Interviewer: A leucine on a helix, just ahead of a loop of small residues, marks our site on AsCystatin from Austrelaps superbus. The design is a 67-residue minibinder.

The target sequence is: IPGGLSPRSVTDPDVQEAAEFAVQEYNALSANAYYYKQLRIVEAQSQVVTGAKYYLTMELMKTKCAKTTGKPKVYKEIQNCELPPKAQQEKLTCRFQVWSCPWLQKIELTKMSCN

The starting binder is: SEEELERAKEEFLRYFRREVAREYRARGKERLAAEAEERAERLARVIEGPNAAEQMRGFAEYILSLL

Backbone model:
Amino acid sequence: IPGGLSPRSVTDPDVQEAAEFAVQEYNALSANAYYYKQLRIVEAQSQVVTGAKYYLTMELMKTKCAKTTGKPKVYKEIQNCELPPKAQQEKLTCRFQVWSCPWLQKIELTKMSCN
Amino acid sequence: SEEELERAKEEFLRYFRREVAREYRARGKERLAAEAEERAERLARVIEGPNAAEQMRGFAEYILSLL
Repeated sequence: IPGGLSPRSVTDPDVQEAAEFAVQEYNALSANAYYYKQLRIVEAQSQVVTGAKYYLTMELMKTKCAKTTGKPKVYKEIQNCELPPKAQQEKLTCRFQVWSCPWLQKIELTKMSCN
Repeated sequence: SEEELERAKEEFLRYFRREVAREYRARGKERLAAEAEERAERLARVIEGPNAAEQMRGFAEYILSLL
């Protein structure tokens, strides 16, 4: 039986891996011409299911890196992007649900809501 | 409401397939049309919240702008 939601440390490696995936998926699915990078994980919770389901509240920031027709940037590359000057900064707060099942070699974004 | 969001997702996917993907195919860009449809379907599956409908419309407009 799946358990309830348990608070998680935002520094937990499993939480960080889920957040990295969420950032990559956000950029793959969004209509923004520029990459958004992770600023911080505001809150993390998990739920025991087959695997684990992570509930993440994150702040993302628009970067100077434009999306191109070539190979998409991975998380480390996105995080290396420079931020624009303060007057042009655009911050998003997003809630993500990420399902991870390492023994099936699966990780999926299952929900996304950004303001 | 949840019901309103599900209806908006159905309308978004119908519009996307009928208009957006069709415009790509008309220009001989079948592979890009298929990729865009897959992304639209993934977006509809995961997106929620009060801004979802606006964000789905923005996605369709963005994909059209790349033509």

What kind of evidence are we discussing?

Designer: Every structure, and every gain, loss or tie in binding, is computed rather than measured.

Interviewer: Is the effect of the binder swaps A26R, Q55W and G58E on affinity positive, negative or null?

Designer: Negative, by prediction. Position 26 is on the binder's first helix, and 55 and 58 are on its third. Neither the start nor this variant has a reliable placement on the target, so contacts cannot explain the drop. The start remains the running best.

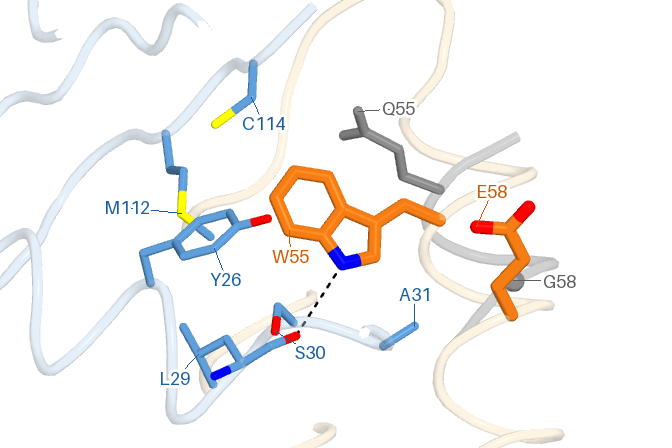
Binder swaps Q55W and G58E near target Y26, L29 and M112, with old side chains gray, new ones orange and target residues blue. These views use one predicted model apiece and draw its polar contacts as dashes; some don't hold up in repeat predictions, and the text doesn't count them.

Interviewer: How does the variant with L43W, V46M and Y62I bind compared with the running best?

Designer: It is predicted to bind more weakly. Two side chains on the second helix grow, and the third helix loses an aromatic ring. The docking stays uncertain, and none of these swaps is kept.

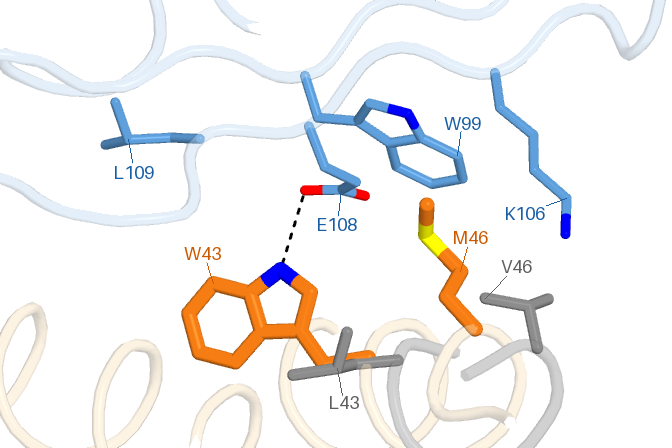
V46M and L43W near target W99, K106, E108 and L109, with the old binder laid onto the new pose.

Interviewer: Should the pair R27H and Q55W be avoided?

Designer: On this background, yes: predicted binding drops. The first helix trades arginine for a shorter, mostly neutral histidine, and the third gains a large ring. Without a trustworthy complex, I cannot blame either.

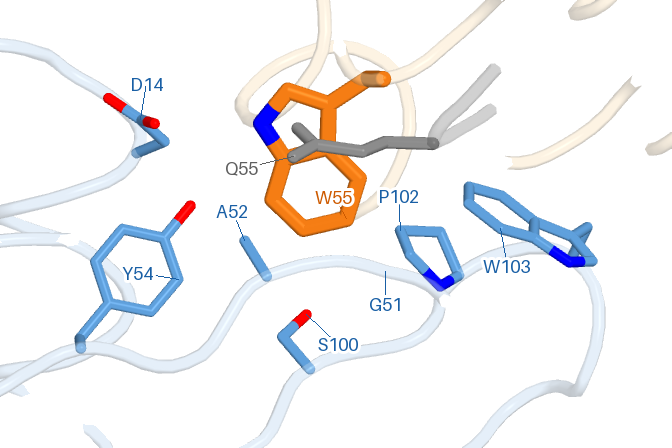
Q55W near target Y54, P102 and W103, with the old binder superimposed on the new pose.

Interviewer: Does R27H with R39L impair binding?

Designer: Yes, modelled binding is impaired. The first and second helices each lose an arginine, but with no settled position before or after, I cannot say whether those charges face the target.

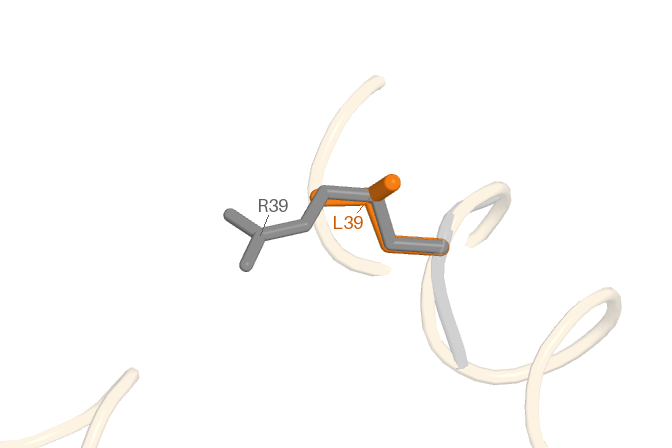
R39L, with the old binder laid onto the new pose and no target residue near enough to draw.

Interviewer: What's the effect of R39S on binding?

Designer: Negative, as computed. A small polar side chain replaces a long charged one on the second helix, and the binder still finds no convincing seat.

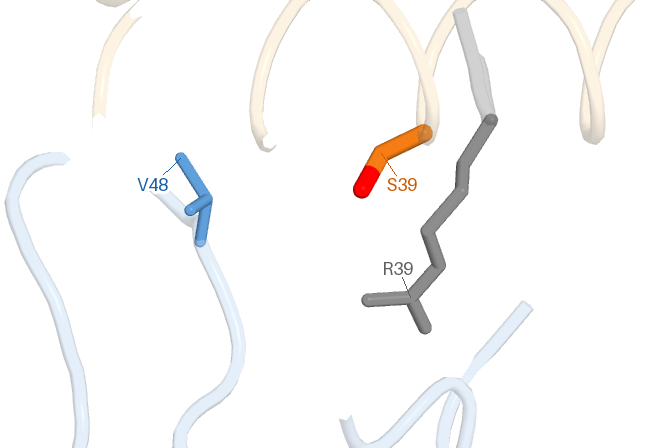
R39S near target V48, with the old binder overlaid on the new pose.

Interviewer: Is the effect of R39L alone positive, negative or null?

Designer: The predicted effect is negative. Leucine generally suits a helix, but the interface is still too uncertain to interpret. The running best is still the start.

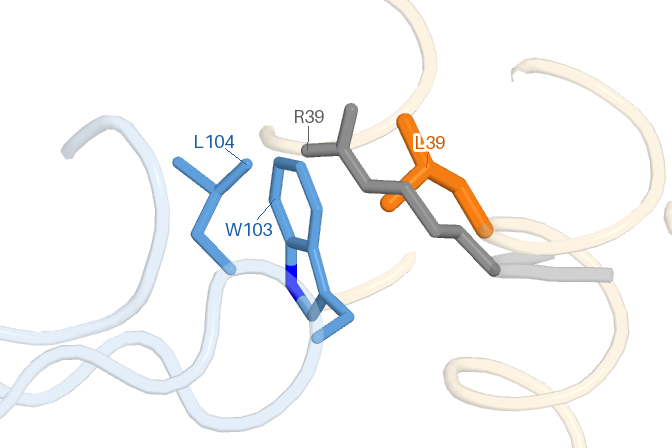
R39L near target W103 and L104, with the old binder superimposed on the new pose.

Interviewer: Describe how the variant with I47V and Y62R binds compared with the running best.

Designer: More tightly, in the prediction, and it now has a credible placement. Binder V47, in the loop after the second helix, grazes target M112. Binder R62, on the third helix, rests against target A31 and K67. This comparison cannot divide the credit, and both swaps go into the new running best.

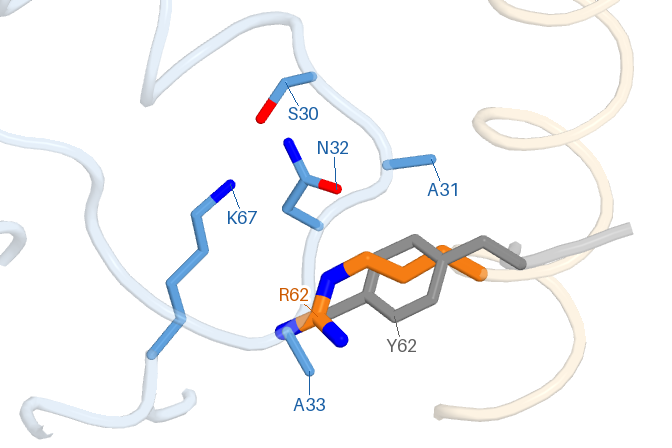
Y62R beside target A31, N32, A33 and K67.

Interviewer: Should N51G be avoided?

Designer: Yes, expected binding drops. Binder N51, a loop residue, hydrogen bonds to the backbone of target C114, and with glycine the whole placement becomes doubtful. Losing the amide or loosening the loop could be responsible, so the asparagine stays.

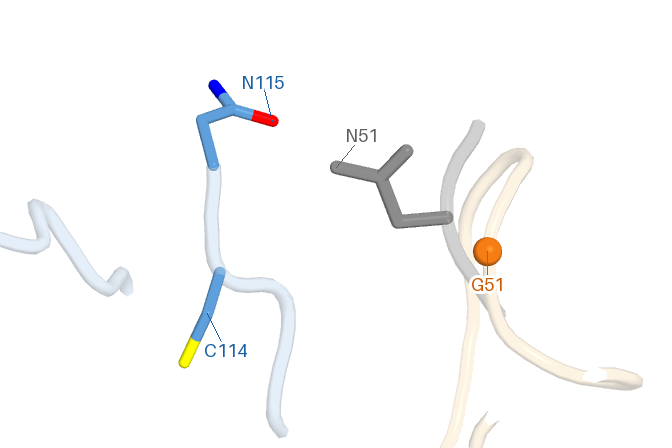
N51G beside target C114 and N115.

Interviewer: Does L43W impair binding?

Designer: Yes, predicted binding is badly impaired. Binder L43, on the second helix, lies against target L29, that helical leucine. With tryptophan, the complex is no longer well defined. I infer that the bulky ring does not fit where the two leucines meet, and L43 stays.

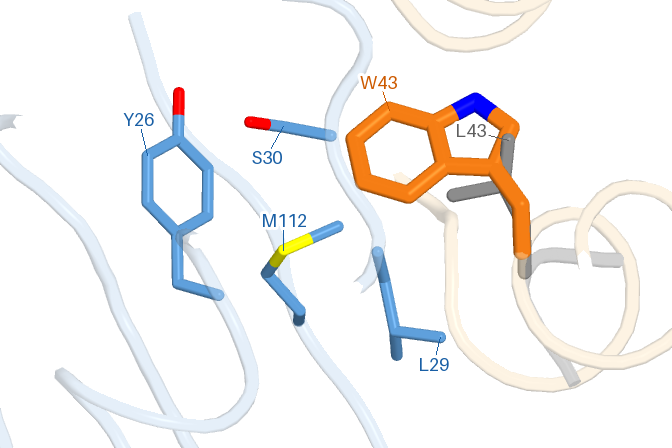
L43W beside target Y26, L29, S30 and M112.

Interviewer: What's the effect of N51Q?

Designer: Negative, by prediction. Glutamine keeps the amide but adds a carbon, and the arrangement with the bond to target C114 again gives way to uncertain docking. Together with glycine, this suggests that the loop prefers asparagine's particular geometry at this stage.

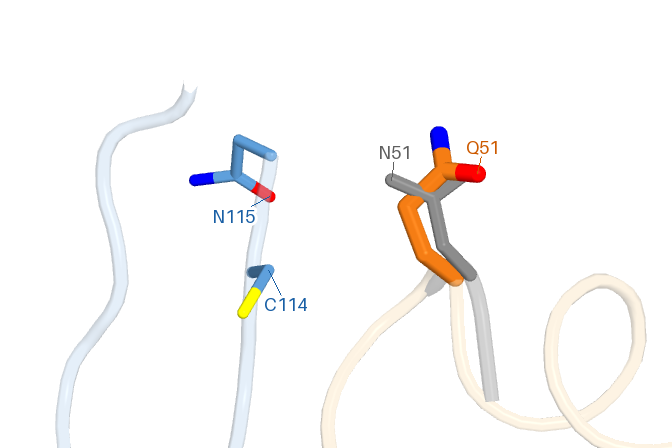
N51Q beside target C114 and N115.

Interviewer: Is the effect of R39L with R62Y positive, negative or null?

Designer: About null, as modelled. Binder R39 hydrogen bonds to the backbone of target A28, whereas L39 only brushes target L29. Binder Y62 skims target A31, A33 and K67, replacing arginine's firmer contact. The running best is unchanged. Still, this variant differs from the unfavorable R39L single swap only by I47V, which suggests that the valine helps despite its faint contact.

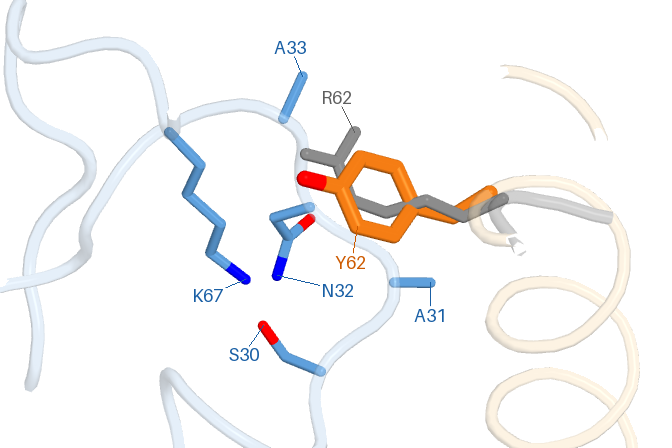
R62Y beside target A31, A33 and K67.

Interviewer: How does the E48I variant bind compared with the running best?

Designer: Slightly more weakly, in the calculation. Binder loop residue E48 leans on target K111, while its backbone hydrogen bonds to target S113 and the backbone of target M112. Isoleucine keeps all that and adds packing against S113, and binder R39 gains contact with target A28. These contacts do not explain the dip, though losing a negative charge beside a lysine might. E48 stays.

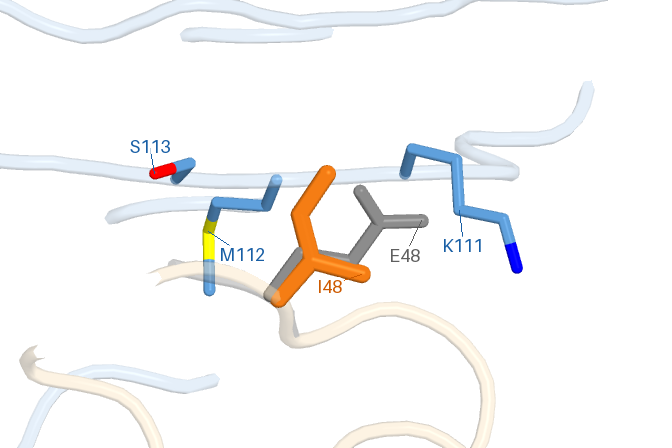
E48I beside target K111, M112 and S113.

Interviewer: Should R62L be avoided?

Designer: No, it greatly boosts predicted binding and becomes the running best. Where arginine meets target A31 and K67, leucine settles against target A31 and A33. A compact nonpolar side chain plausibly suits those alanines, and it removes a positive charge near the lysine.

Elsewhere, binder F59 gains contact with target L29, and binder L66 with target T68. The hydrogen bonds from binder E48 to target S113 and from binder N51 to target C114 disappear, so neither seems indispensable.

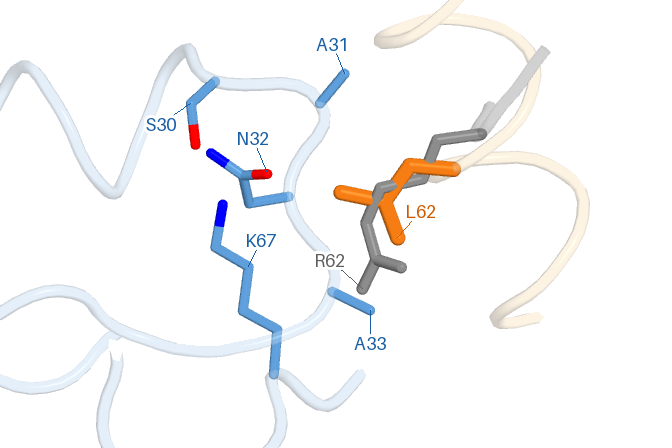
R62L beside target A31, A33 and K67.

Interviewer: Do A21L, R39L and Q55W together impair binding?

Designer: No, they improve modelled binding, and all three join the running best. Binder Q55 only grazes target A31 and M112, but W55 nestles against target Y26, S30, M112 and C114 and hydrogen bonds to the backbone of target L29. Binder position 39 trades its bond to the backbone of target A28 for packing against L29. Position 21, on the first helix, makes no lasting contact either way, and binder L66 leaves target T68.

Tryptophan's broad ring and NH donor make it a tempting explanation, but no swap is isolated here. Q55W and R39L both appear in earlier losing variants, so their value may depend on an already seated binder.

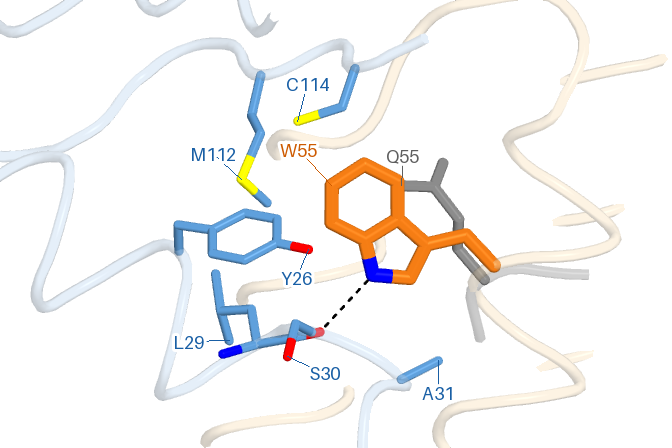
Q55W beside target Y26, L29, S30, M112 and C114.

Interviewer: What's the effect of W55F, G58A and L62Y?

Designer: Negative, and strongly so in the prediction. All three are on the third helix. Binder F55 contacts target Y26, L29, S30 and M112, but loses target C114 and has no ring NH for the hydrogen bond. Binder A58, like glycine, just brushes target A31, while binder Y62 keeps target A31 but loses A33. Binder L39 and R42 both come away from target L29, although binder E48 regains its bond to target S113. The blame cannot be assigned to one swap, and none is kept.

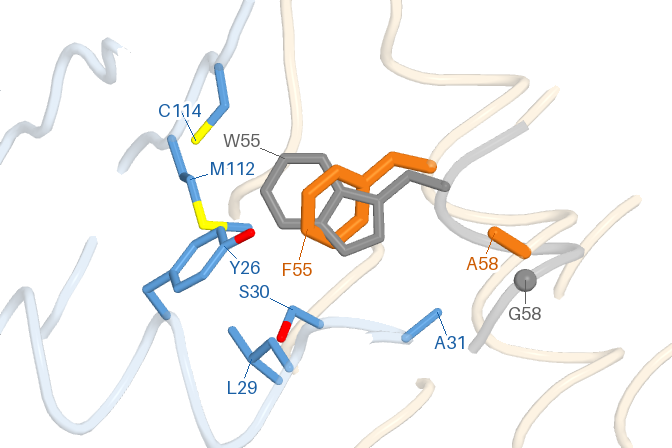
W55F and G58A beside target Y26, L29, A31, M112 and C114.

Interviewer: Which design is best overall?

Designer: The one carrying A21L, R39L, I47V, Q55W and Y62L relative to the start. It is predicted to bind far better, with a confidently modelled interface.

Its sequence is: SEEELERAKEEFLRYFRREVLREYRARGKERLAAEAEELAERLARVVEGPNAAEWMRGFAELILSLL

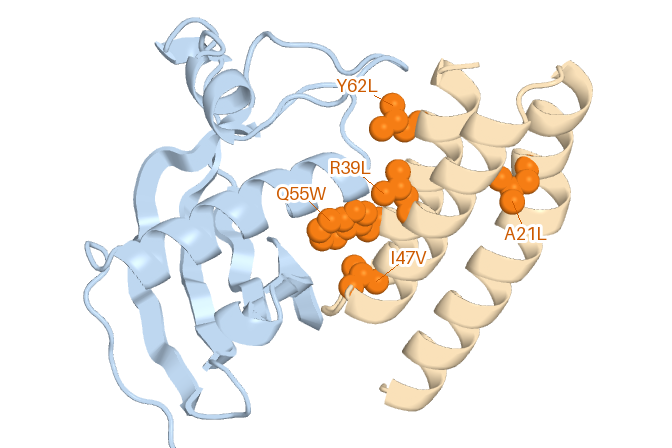
The whole final complex, with the target pale blue, the binder pale orange and side chains that differ from the start as orange spheres.

Interviewer: What does this target want from a binder?

Designer: The predictions favor a nonpolar surround for target L29, supplied by binder L39, L43 and F59 along with R42, which also forms a salt bridge with target E25. Along the target's strand, binder V46 lies against L109 through M112, and binder V46 and E48 both make backbone hydrogen bonds with target M112. An acidic side chain at binder 48 is mildly favored, and in the final model it pairs with target K111.

They also favor tryptophan at binder 55, bridging the target's helix and strand, valine at 47 and, most clearly, leucine at 62 against the target's loop alanines. They disfavor tryptophan at binder 43, glycine or glutamine at 51, and the combination of W55F, G58A and L62Y.